The starting design is a nanobody of 122 residues, modelled against a largely helical face of a bacterial response regulatory domain-containing protein.

Target sequence: MKINEDVLLSIPNLLLGEHIKVSLNATGYEVEHVEPKDVPERISEKKWDFVIVDLGAQNPKSIDKFPDLPQSIKTIGLVTHRDARIIPVWKKKGFNCVFRADFFNDPGKFLFPEDG

Starting nanobody: QVQLQESGGGLVQAGGSLRLSCAASGNVSRIVISGWYRQAPGKEREFVASIANSGRTVYADSVKGRFTISRDNAKNTVYLQMNSLKPEDTAVYYCAVLYRYSRFSDDETDYWGQGTQVTVSS

Backbone model:
Amino acid sequence: MKINEDVLLSIPNLLLGEHIKVSLNATGYEVEHVEPKDVPERISEKKWDFVIVDLGAQNPKSIDKFPDLPQSIKTIGLVTHRDARIIPVWKKKGFNCVFRADFFNDPGKFLFPEDG
Amino acid sequence: QVQLQESGGGLVQAGGSLRLSCAASGNVSRIVISGWYRQAPGKEREFVASIANSGRTVYADSVKGRFTISRDNAKNTVYLQMNSLKPEDTAVYYCAVLYRYSRFSDDETDYWGQGTQVTVSS
């Protein structure tokens, strides 16, 4: 029986992506990094406990390919101020949208909110 | 723009120590994450350690307890203190930073140093 939580991570920036992946692995998560183009398919192929996606790297035309994420899944969707008009659409899909600039400054604040 | 200059590499016997430095110049206030990667001959580049603006540090499992990443903001320099070095730590070590183009924009890019050779003899 698997006891680690499964994470879908899609952050194409190498430094940020590795920083997040290793942070999560250190707390017992099993992290799979997925390229932006593959996220719509991969997010539906497995039951995920935590989904972290840089939504600013997603093709806006791919939004309809995303499933509606259940409320039981932890989510973080990284968004930019340039994408303000589509943020409500991503929220409706089930993403907890966080501005990239806020996330960059302290990723741990959003990943591990109980720790402070 | 940012330029990165690594230093501190060299030849060391197993069990020894080295400290790598990565001095940043240019628009250094735009750096939000700094880190170290390494590439051994015939292998893919791998993550070693990173430090976010918050001070939060992250380490690859292979280096935990032996390596320490730190930052001196007055010198705009990131360090990698490498202790208890092993022959498998032999690699070219690259400094890299996540750079934000503007304080009013969420756009970013990575800048990489040229690399510094670390050789650990048995």

All structures here are computed, and every verdict on binding comes from a prediction about the interface, not from a measurement. Residues are numbered sequentially along each chain, without an antibody numbering scheme.

The nanobody lies across the target helix that runs from Leu14 past His19 to Ser23. It meets this helix with Ile33 of CDR1, Ser50 and Val58 of CDR2, Ala96 and Leu98 of CDR3, and the framework aromatics Tyr37, Phe47 and Trp112. An acidic run in CDR3, Asp106 to Glu108, reaches a second patch around target His81, Arg82 and Arg100. Binder Val32 and Leu98 rest against target Phe104, while binder Asp110 hydrogen-bonds to target Asn13.

## Variant 1: S105A

The CDR3 mutation S105A leaves predicted binding essentially unchanged. The serine has no consistent partner, whereas the alanine lies against target Arg100, Ala101 and Phe104. Next door, however, binder Asp106 loses its hydrogen bond to the backbone of target Ala101, so gains and losses may cancel. The starting sequence remains the working design, the one on which the next variant is built.

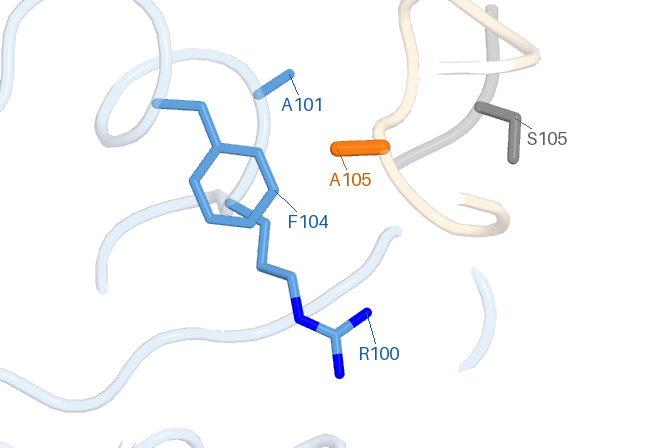
S105A beside target Arg100, Ala101 and Phe104, with the old binder laid onto the new pose, the old side chain in gray, the new one in orange and target residues in blue. The close-ups each come from a single predicted structure, whose polar contacts are dashed; some don't hold up in repeat predictions, and the text doesn't count them.

## Variant 2: I33A and R56I

With I33A in CDR1 and R56I in CDR2, the variant ranks lower than the working design. Binder Ile33 covers target Leu16 and His19, and the shorter alanine leaves both, touching target Phe104 instead. Position 56 goes from glancing contacts to resting on target Asp106. Binder Ala96 and Leu98 also separate from target Leu15. Thinner hydrophobic packing on the helix is a plausible cause, although the two mutations cannot be judged separately.

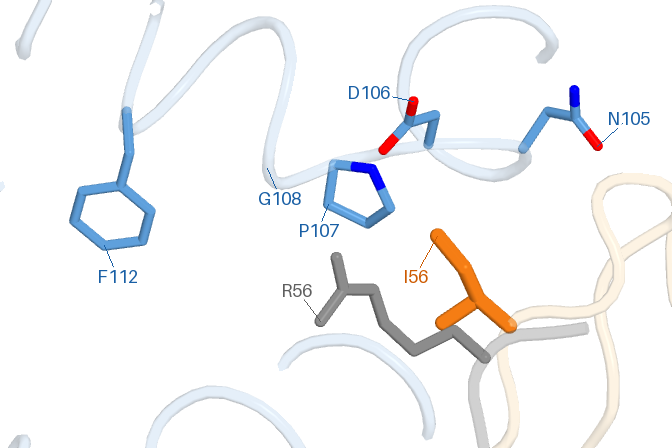
R56I with target Asn105, Asp106, Pro107, Gly108 and Phe112.

## Variant 3: D106P

D106P, in CDR3, is expected to reduce affinity. The aspartate hydrogen-bonds to target His81 and to the backbones of target His81 and Ala101, while its own backbone bonds to target Arg100. Proline has neither a carboxylate nor a backbone NH, and it simply leans on target Arg82. That contact seems a poor substitute for the polar network.

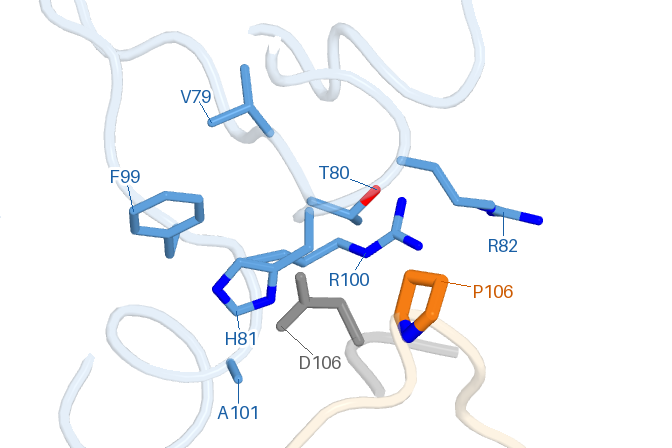
D106P among target Thr80, His81, Arg82, Arg100 and Ala101.

## Variant 4: V58I

The modelled interface deteriorates sharply with V58I in CDR2. Valine fits against target His19, Val22 and Ser23, but with isoleucine the nanobody can no longer be placed reliably. There are thus no trustworthy new contacts to read. One inference is that this spot on the helix has no room for even one more carbon.

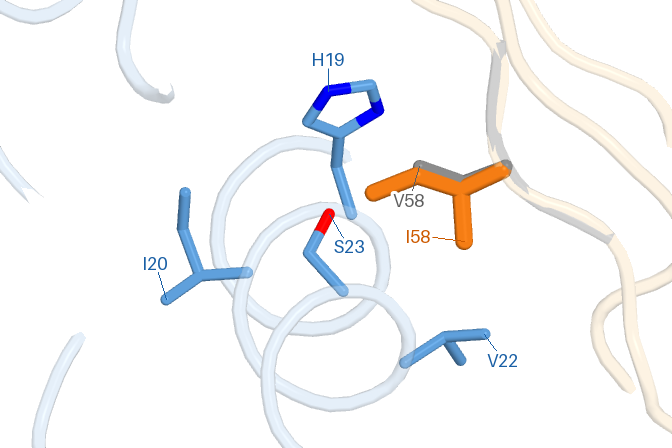
V58I laid onto the earlier design's pose, near target His19, Ile20, Val22 and Ser23.

## Variant 5: E108R

Reversing a CDR3 charge with E108R is predicted to diminish binding. The glutamate forms a salt bridge with target Arg100 and touches target Phe104, though it also sits near the like charge of target Asp54. Arginine finds no stable partner, perhaps because target Arg100 repels it. Contacts shift elsewhere too, with binder Leu98 taking over target Leu16 from binder Ile33.

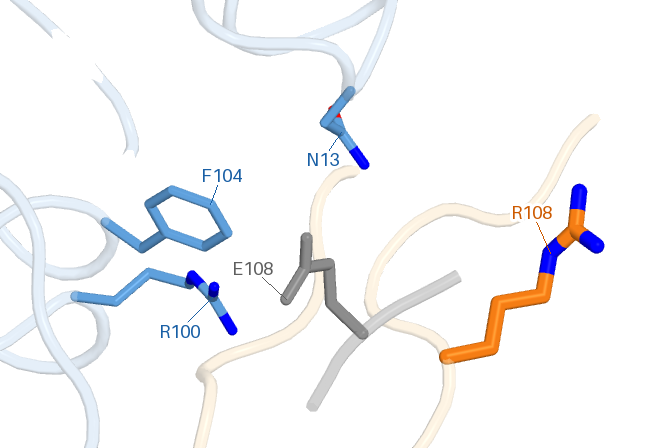
E108R with target Asn13, Arg100 and Phe104.

## Variant 6: D110Y

D110Y, near the end of CDR3, ranks far lower than the working design. The aspartate hydrogen-bonds to target Asn13, just ahead of the helix. The tyrosine variant has no dependable docked arrangement, so its contacts are unknown. A bulky ring may be hard to accommodate where a short polar group fits.

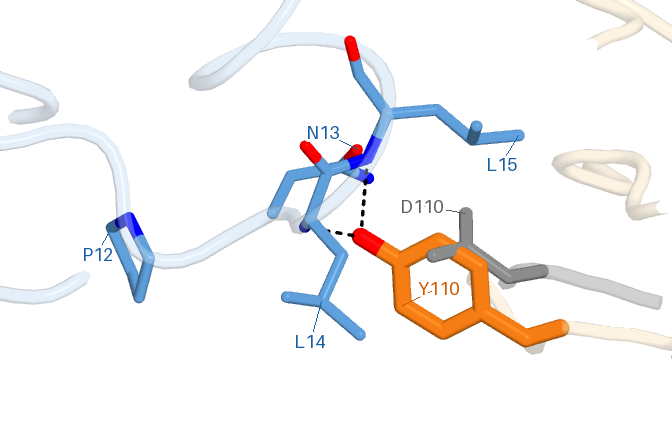
D110Y beside target Pro12, Asn13, Leu14 and Leu15.

## Variant 7: I33V and A52P

Predicted binding is reduced when I33V in CDR1 is combined with A52P in CDR2. Valine gives up the isoleucine's hold on target Leu16 and His19, while proline presses on His19, which the alanine only grazes. In CDR3, binder Asp106 loses hydrogen bonds to the target's His81 side chain and Ala101 backbone. A shorter residue 33 again accompanies a loss, but the rigid proline could also be responsible.

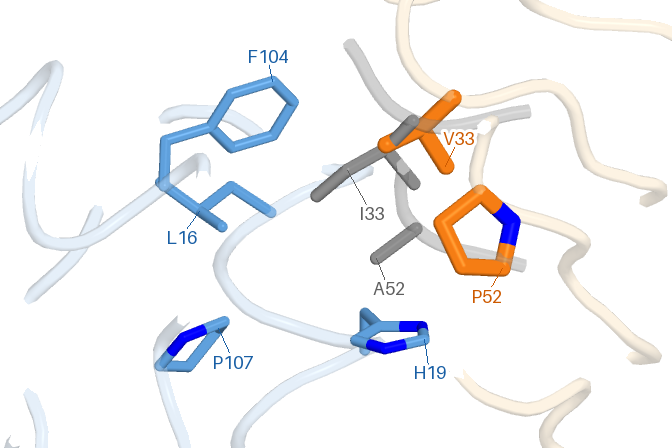
I33V and A52P with target Leu16, His19, Phe104 and Pro107.

## Variant 8: A52D and D110N

Together, A52D in CDR2 and D110N in CDR3 are expected to enhance affinity. Where alanine only brushes target His19, binder Asp52 hydrogen-bonds to it and nestles against both that ring and target Pro107. Binder Asn110 keeps the bond to target Asn13 while shedding a charge. In exchange, binder Tyr37 loses its bond to the backbone of target Leu14, and binder Ala96 and Leu98 leave target Leu15 as binder Ile33 reaches it.

The new histidine bond is an attractive explanation, but neither mutation is tested alone. Both are carried into the working design.

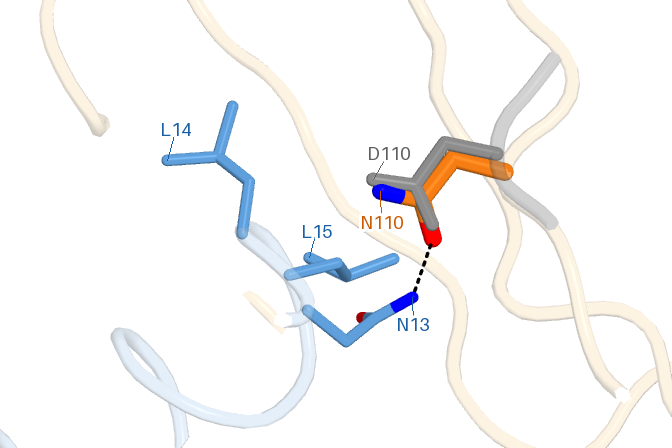
D110N next to target Asn13, Leu14 and Leu15.

## Variant 9: S50F

S50F, in CDR2, is predicted to diminish binding greatly. The serine hydroxyl hydrogen-bonds to target His19, whereas phenylalanine only lies against it. Other packing is lost as well: binder Val32 leaves target Phe104, binder Ile33 leaves target Leu16, and binder Asp52 leaves target Pro107. This pattern suggests that the large ring wedges the surfaces apart.

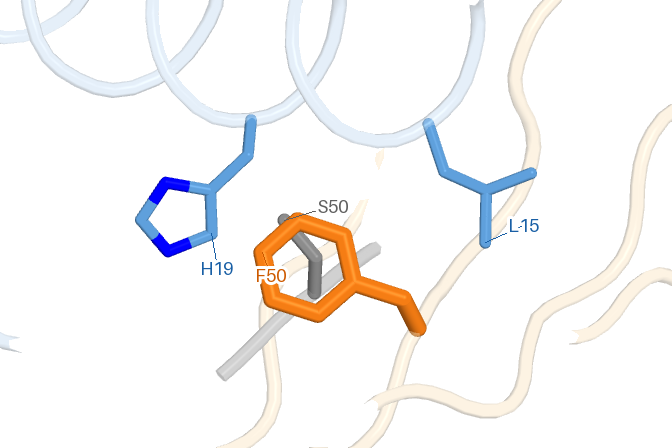
S50F with target Leu15 and His19.

## Variant 10: V58A

With V58A in CDR2, the modelled interface improves. Of the valine's partners, target His19, Val22 and Ser23, alanine retains only Val22, while binder Arg56 now settles on target Gly108. Read alongside V58I, this suggests a tight spot where a smaller side chain lets the loop seat more comfortably, even though it touches less itself. Ala58 joins the working design.

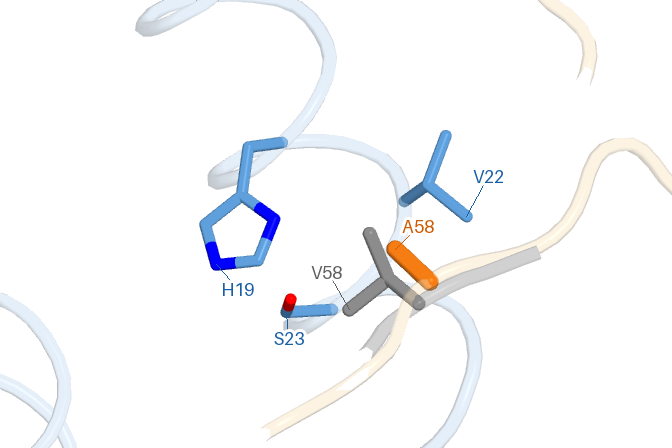
V58A facing target His19, Val22 and Ser23.

## Variant 11: A58E

At the same position, A58E ranks far lower. The alanine makes a small nonpolar contact with target Val22, and with glutamate the nanobody's placement becomes too uncertain to interpret. A long, charged side chain would plausibly be both crowded and poorly solvated here, in keeping with a preference for small size.

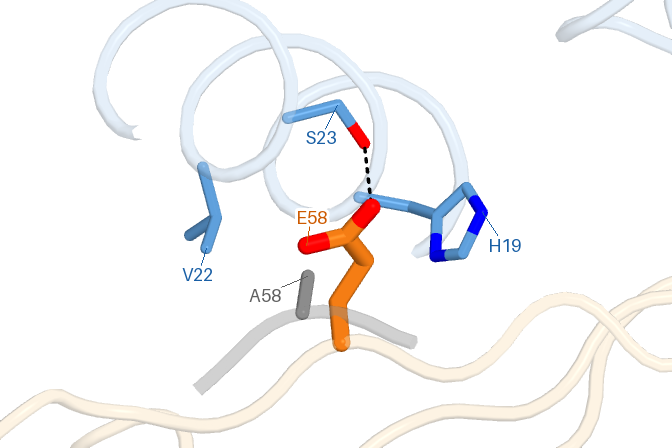
A58E with target His19, Val22 and Ser23.

## Variant 12: I33S

The CDR1 mutation I33S is expected to reduce affinity substantially. In the working design, the isoleucine spans target Leu15, Leu16 and His19, but serine scarcely reaches Leu15. Binder Val32 also comes off target Phe104, and binder Asp106 loses part of its hydrogen-bond network. Position 33 changes alone this time, giving the clearest evidence that this leucine-rich patch favors a sizeable hydrophobic partner.

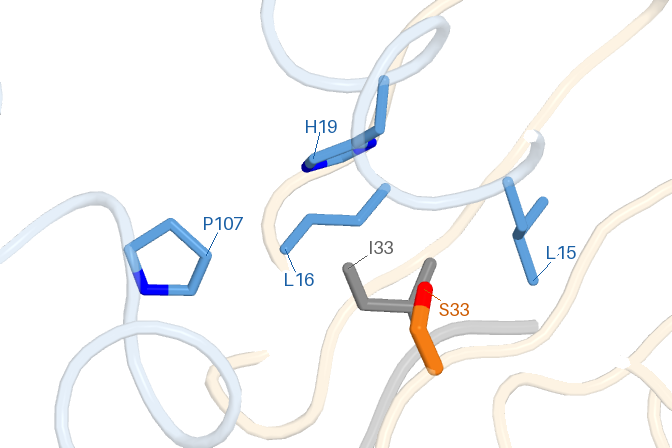
I33S among target Leu15, Leu16, His19 and Pro107.

## Variant 13: S50D

Predicted binding is reduced by S50D in CDR2. Serine and aspartate both touch target His19 and hydrogen-bond to it, so the direct contacts do not explain the result. Along the loop, binder Asp52 and Arg56 lose their contacts with target Pro107 and Gly108, respectively. A second carboxylate close to binder Asp52 may unsettle CDR2.

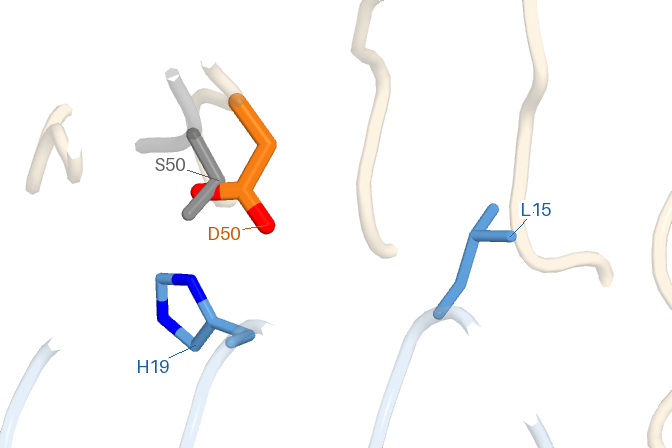
S50D beside target Leu15 and His19.

## Variant 14: E108A

E108A, in CDR3, is predicted to boost binding. Alanine keeps the contact with target Phe104 but cannot form the glutamate's salt bridge to target Arg100. Binder Asp107 takes over that pairing, and binder Tyr37 gains contact with target Glu18. The charge at position 108 therefore appears dispensable when a neighbor can stand in. Unlike the arginine tried earlier, alanine stays on the aromatic ring and brings no positive charge to a basic patch. The working design now includes Ala108.

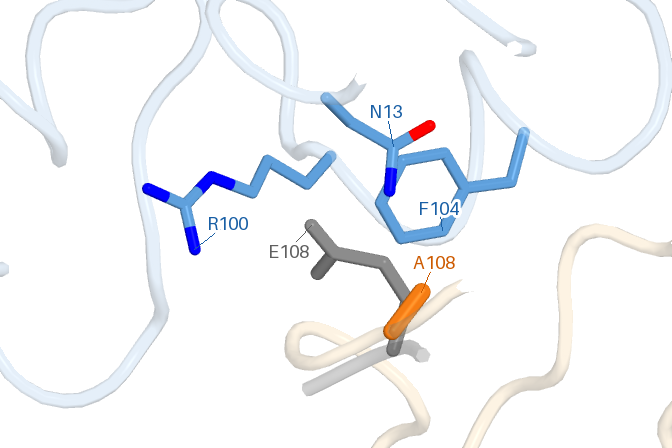
E108A near target Asn13, Arg100 and Phe104.

## Variant 15: I51W

I51W, in CDR2, ranks about level with the working design. The isoleucine only skims target His19, and tryptophan makes no lasting contact with the target. Binder Ser54 gains a hydrogen bond to target Asp106, while binder Asp52 slips off target Pro107. Side chain 51 seems to contribute little to the interface, and the mutation is not kept.

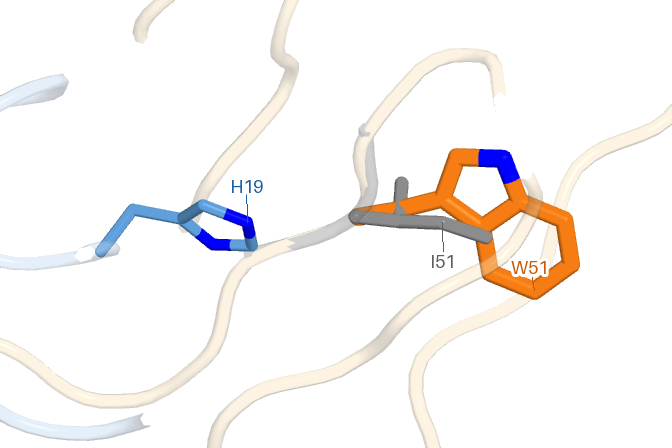
I51W with target His19.

## Variant 16: G35L and F104I

Pairing G35L in CDR1 with F104I in CDR3 leaves predicted binding about the same. Leucine makes full contact with target Leu15, which glycine hardly reaches, but binder Ile33 loses its own contact there. One hydrophobic contact may simply replace another. Binder residue 104 stays at the fringe of target Ala101 with either side chain. Neither mutation is carried forward.

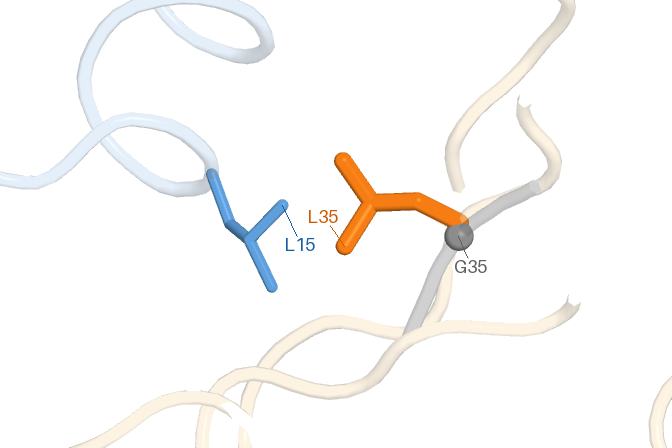
G35L beside target Leu15.

## Variant 17: L98D and N110G

With L98D and N110G, both in CDR3, the modelled interface deteriorates severely. Binder Leu98 rests on target Leu16 and Phe104, whereas the aspartate hydrogen-bonds to the backbone of target Leu14, Leu15 and Leu16. Glycine at 110 loses the bond to target Asn13. The whole nanobody shifts, and binder Asp106 parts from target Thr80 and the His81 backbone. The new bonds probably cannot repay the lost packing and the burial of a charge, though either mutation could drive the result. The working design stays as it is.

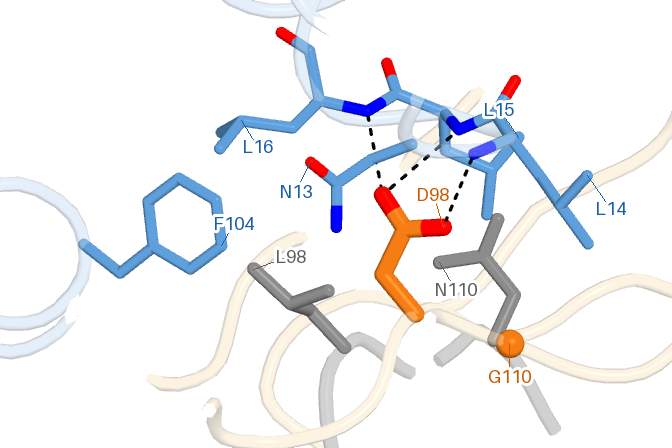
L98D and N110G with target Asn13, Leu14, Leu15, Leu16 and Phe104.

## The resulting design

The best design overall is variant 14, which carries A52D, V58A, E108A and D110N. It ranks far higher than the starting nanobody, and its interface is predicted with confidence.

Final sequence: QVQLQESGGGLVQAGGSLRLSCAASGNVSRIVISGWYRQAPGKEREFVASIDNSGRTAYADSVKGRFTISRDNAKNTVYLQMNSLKPEDTAVYYCAVLYRYSRFSDDATNYWGQGTQVTVSS

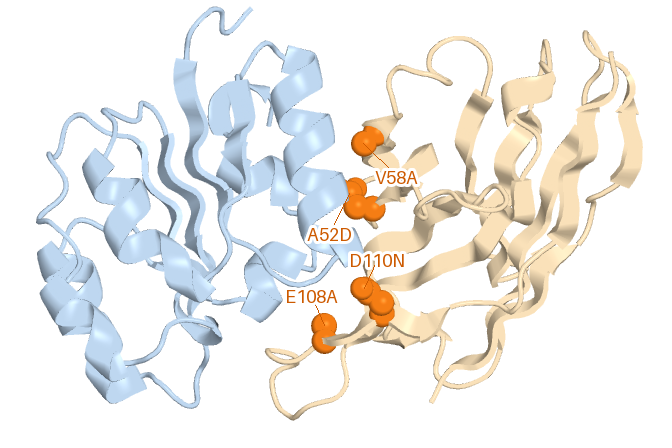
The whole final complex, with the target in pale blue, the binder in pale orange and the side chains that differ from the start as orange spheres.

Against this target, the predictions favor hydrophobic cover for its Leu14, Leu15, Leu16 and Phe104. Isoleucine is the best residue tried at binder position 33, supported by binder Val32, Tyr37, Leu98 and Trp112. Target His19 is best met by compact hydrogen-bonding side chains, binder Ser50 and Asp52, and target Asn13 by a short polar one such as binder Asn110, although the benefit of Asp52 and Asn110 is seen only as a pair. At the basic patch around target Arg82 and Arg100, the favored arrangement has binder Asp106 supplying hydrogen bonds and binder Asp107 supplying salt bridges. Alanine is preferred at binder positions 58 and 108.

In the binder, the predictions argue against shortening residue 33, placing a ring or an acid at 50, enlarging 58, or introducing proline at 106, arginine at 108 or tyrosine at 110. They also disfavor aspartate at 98 combined with glycine at 110.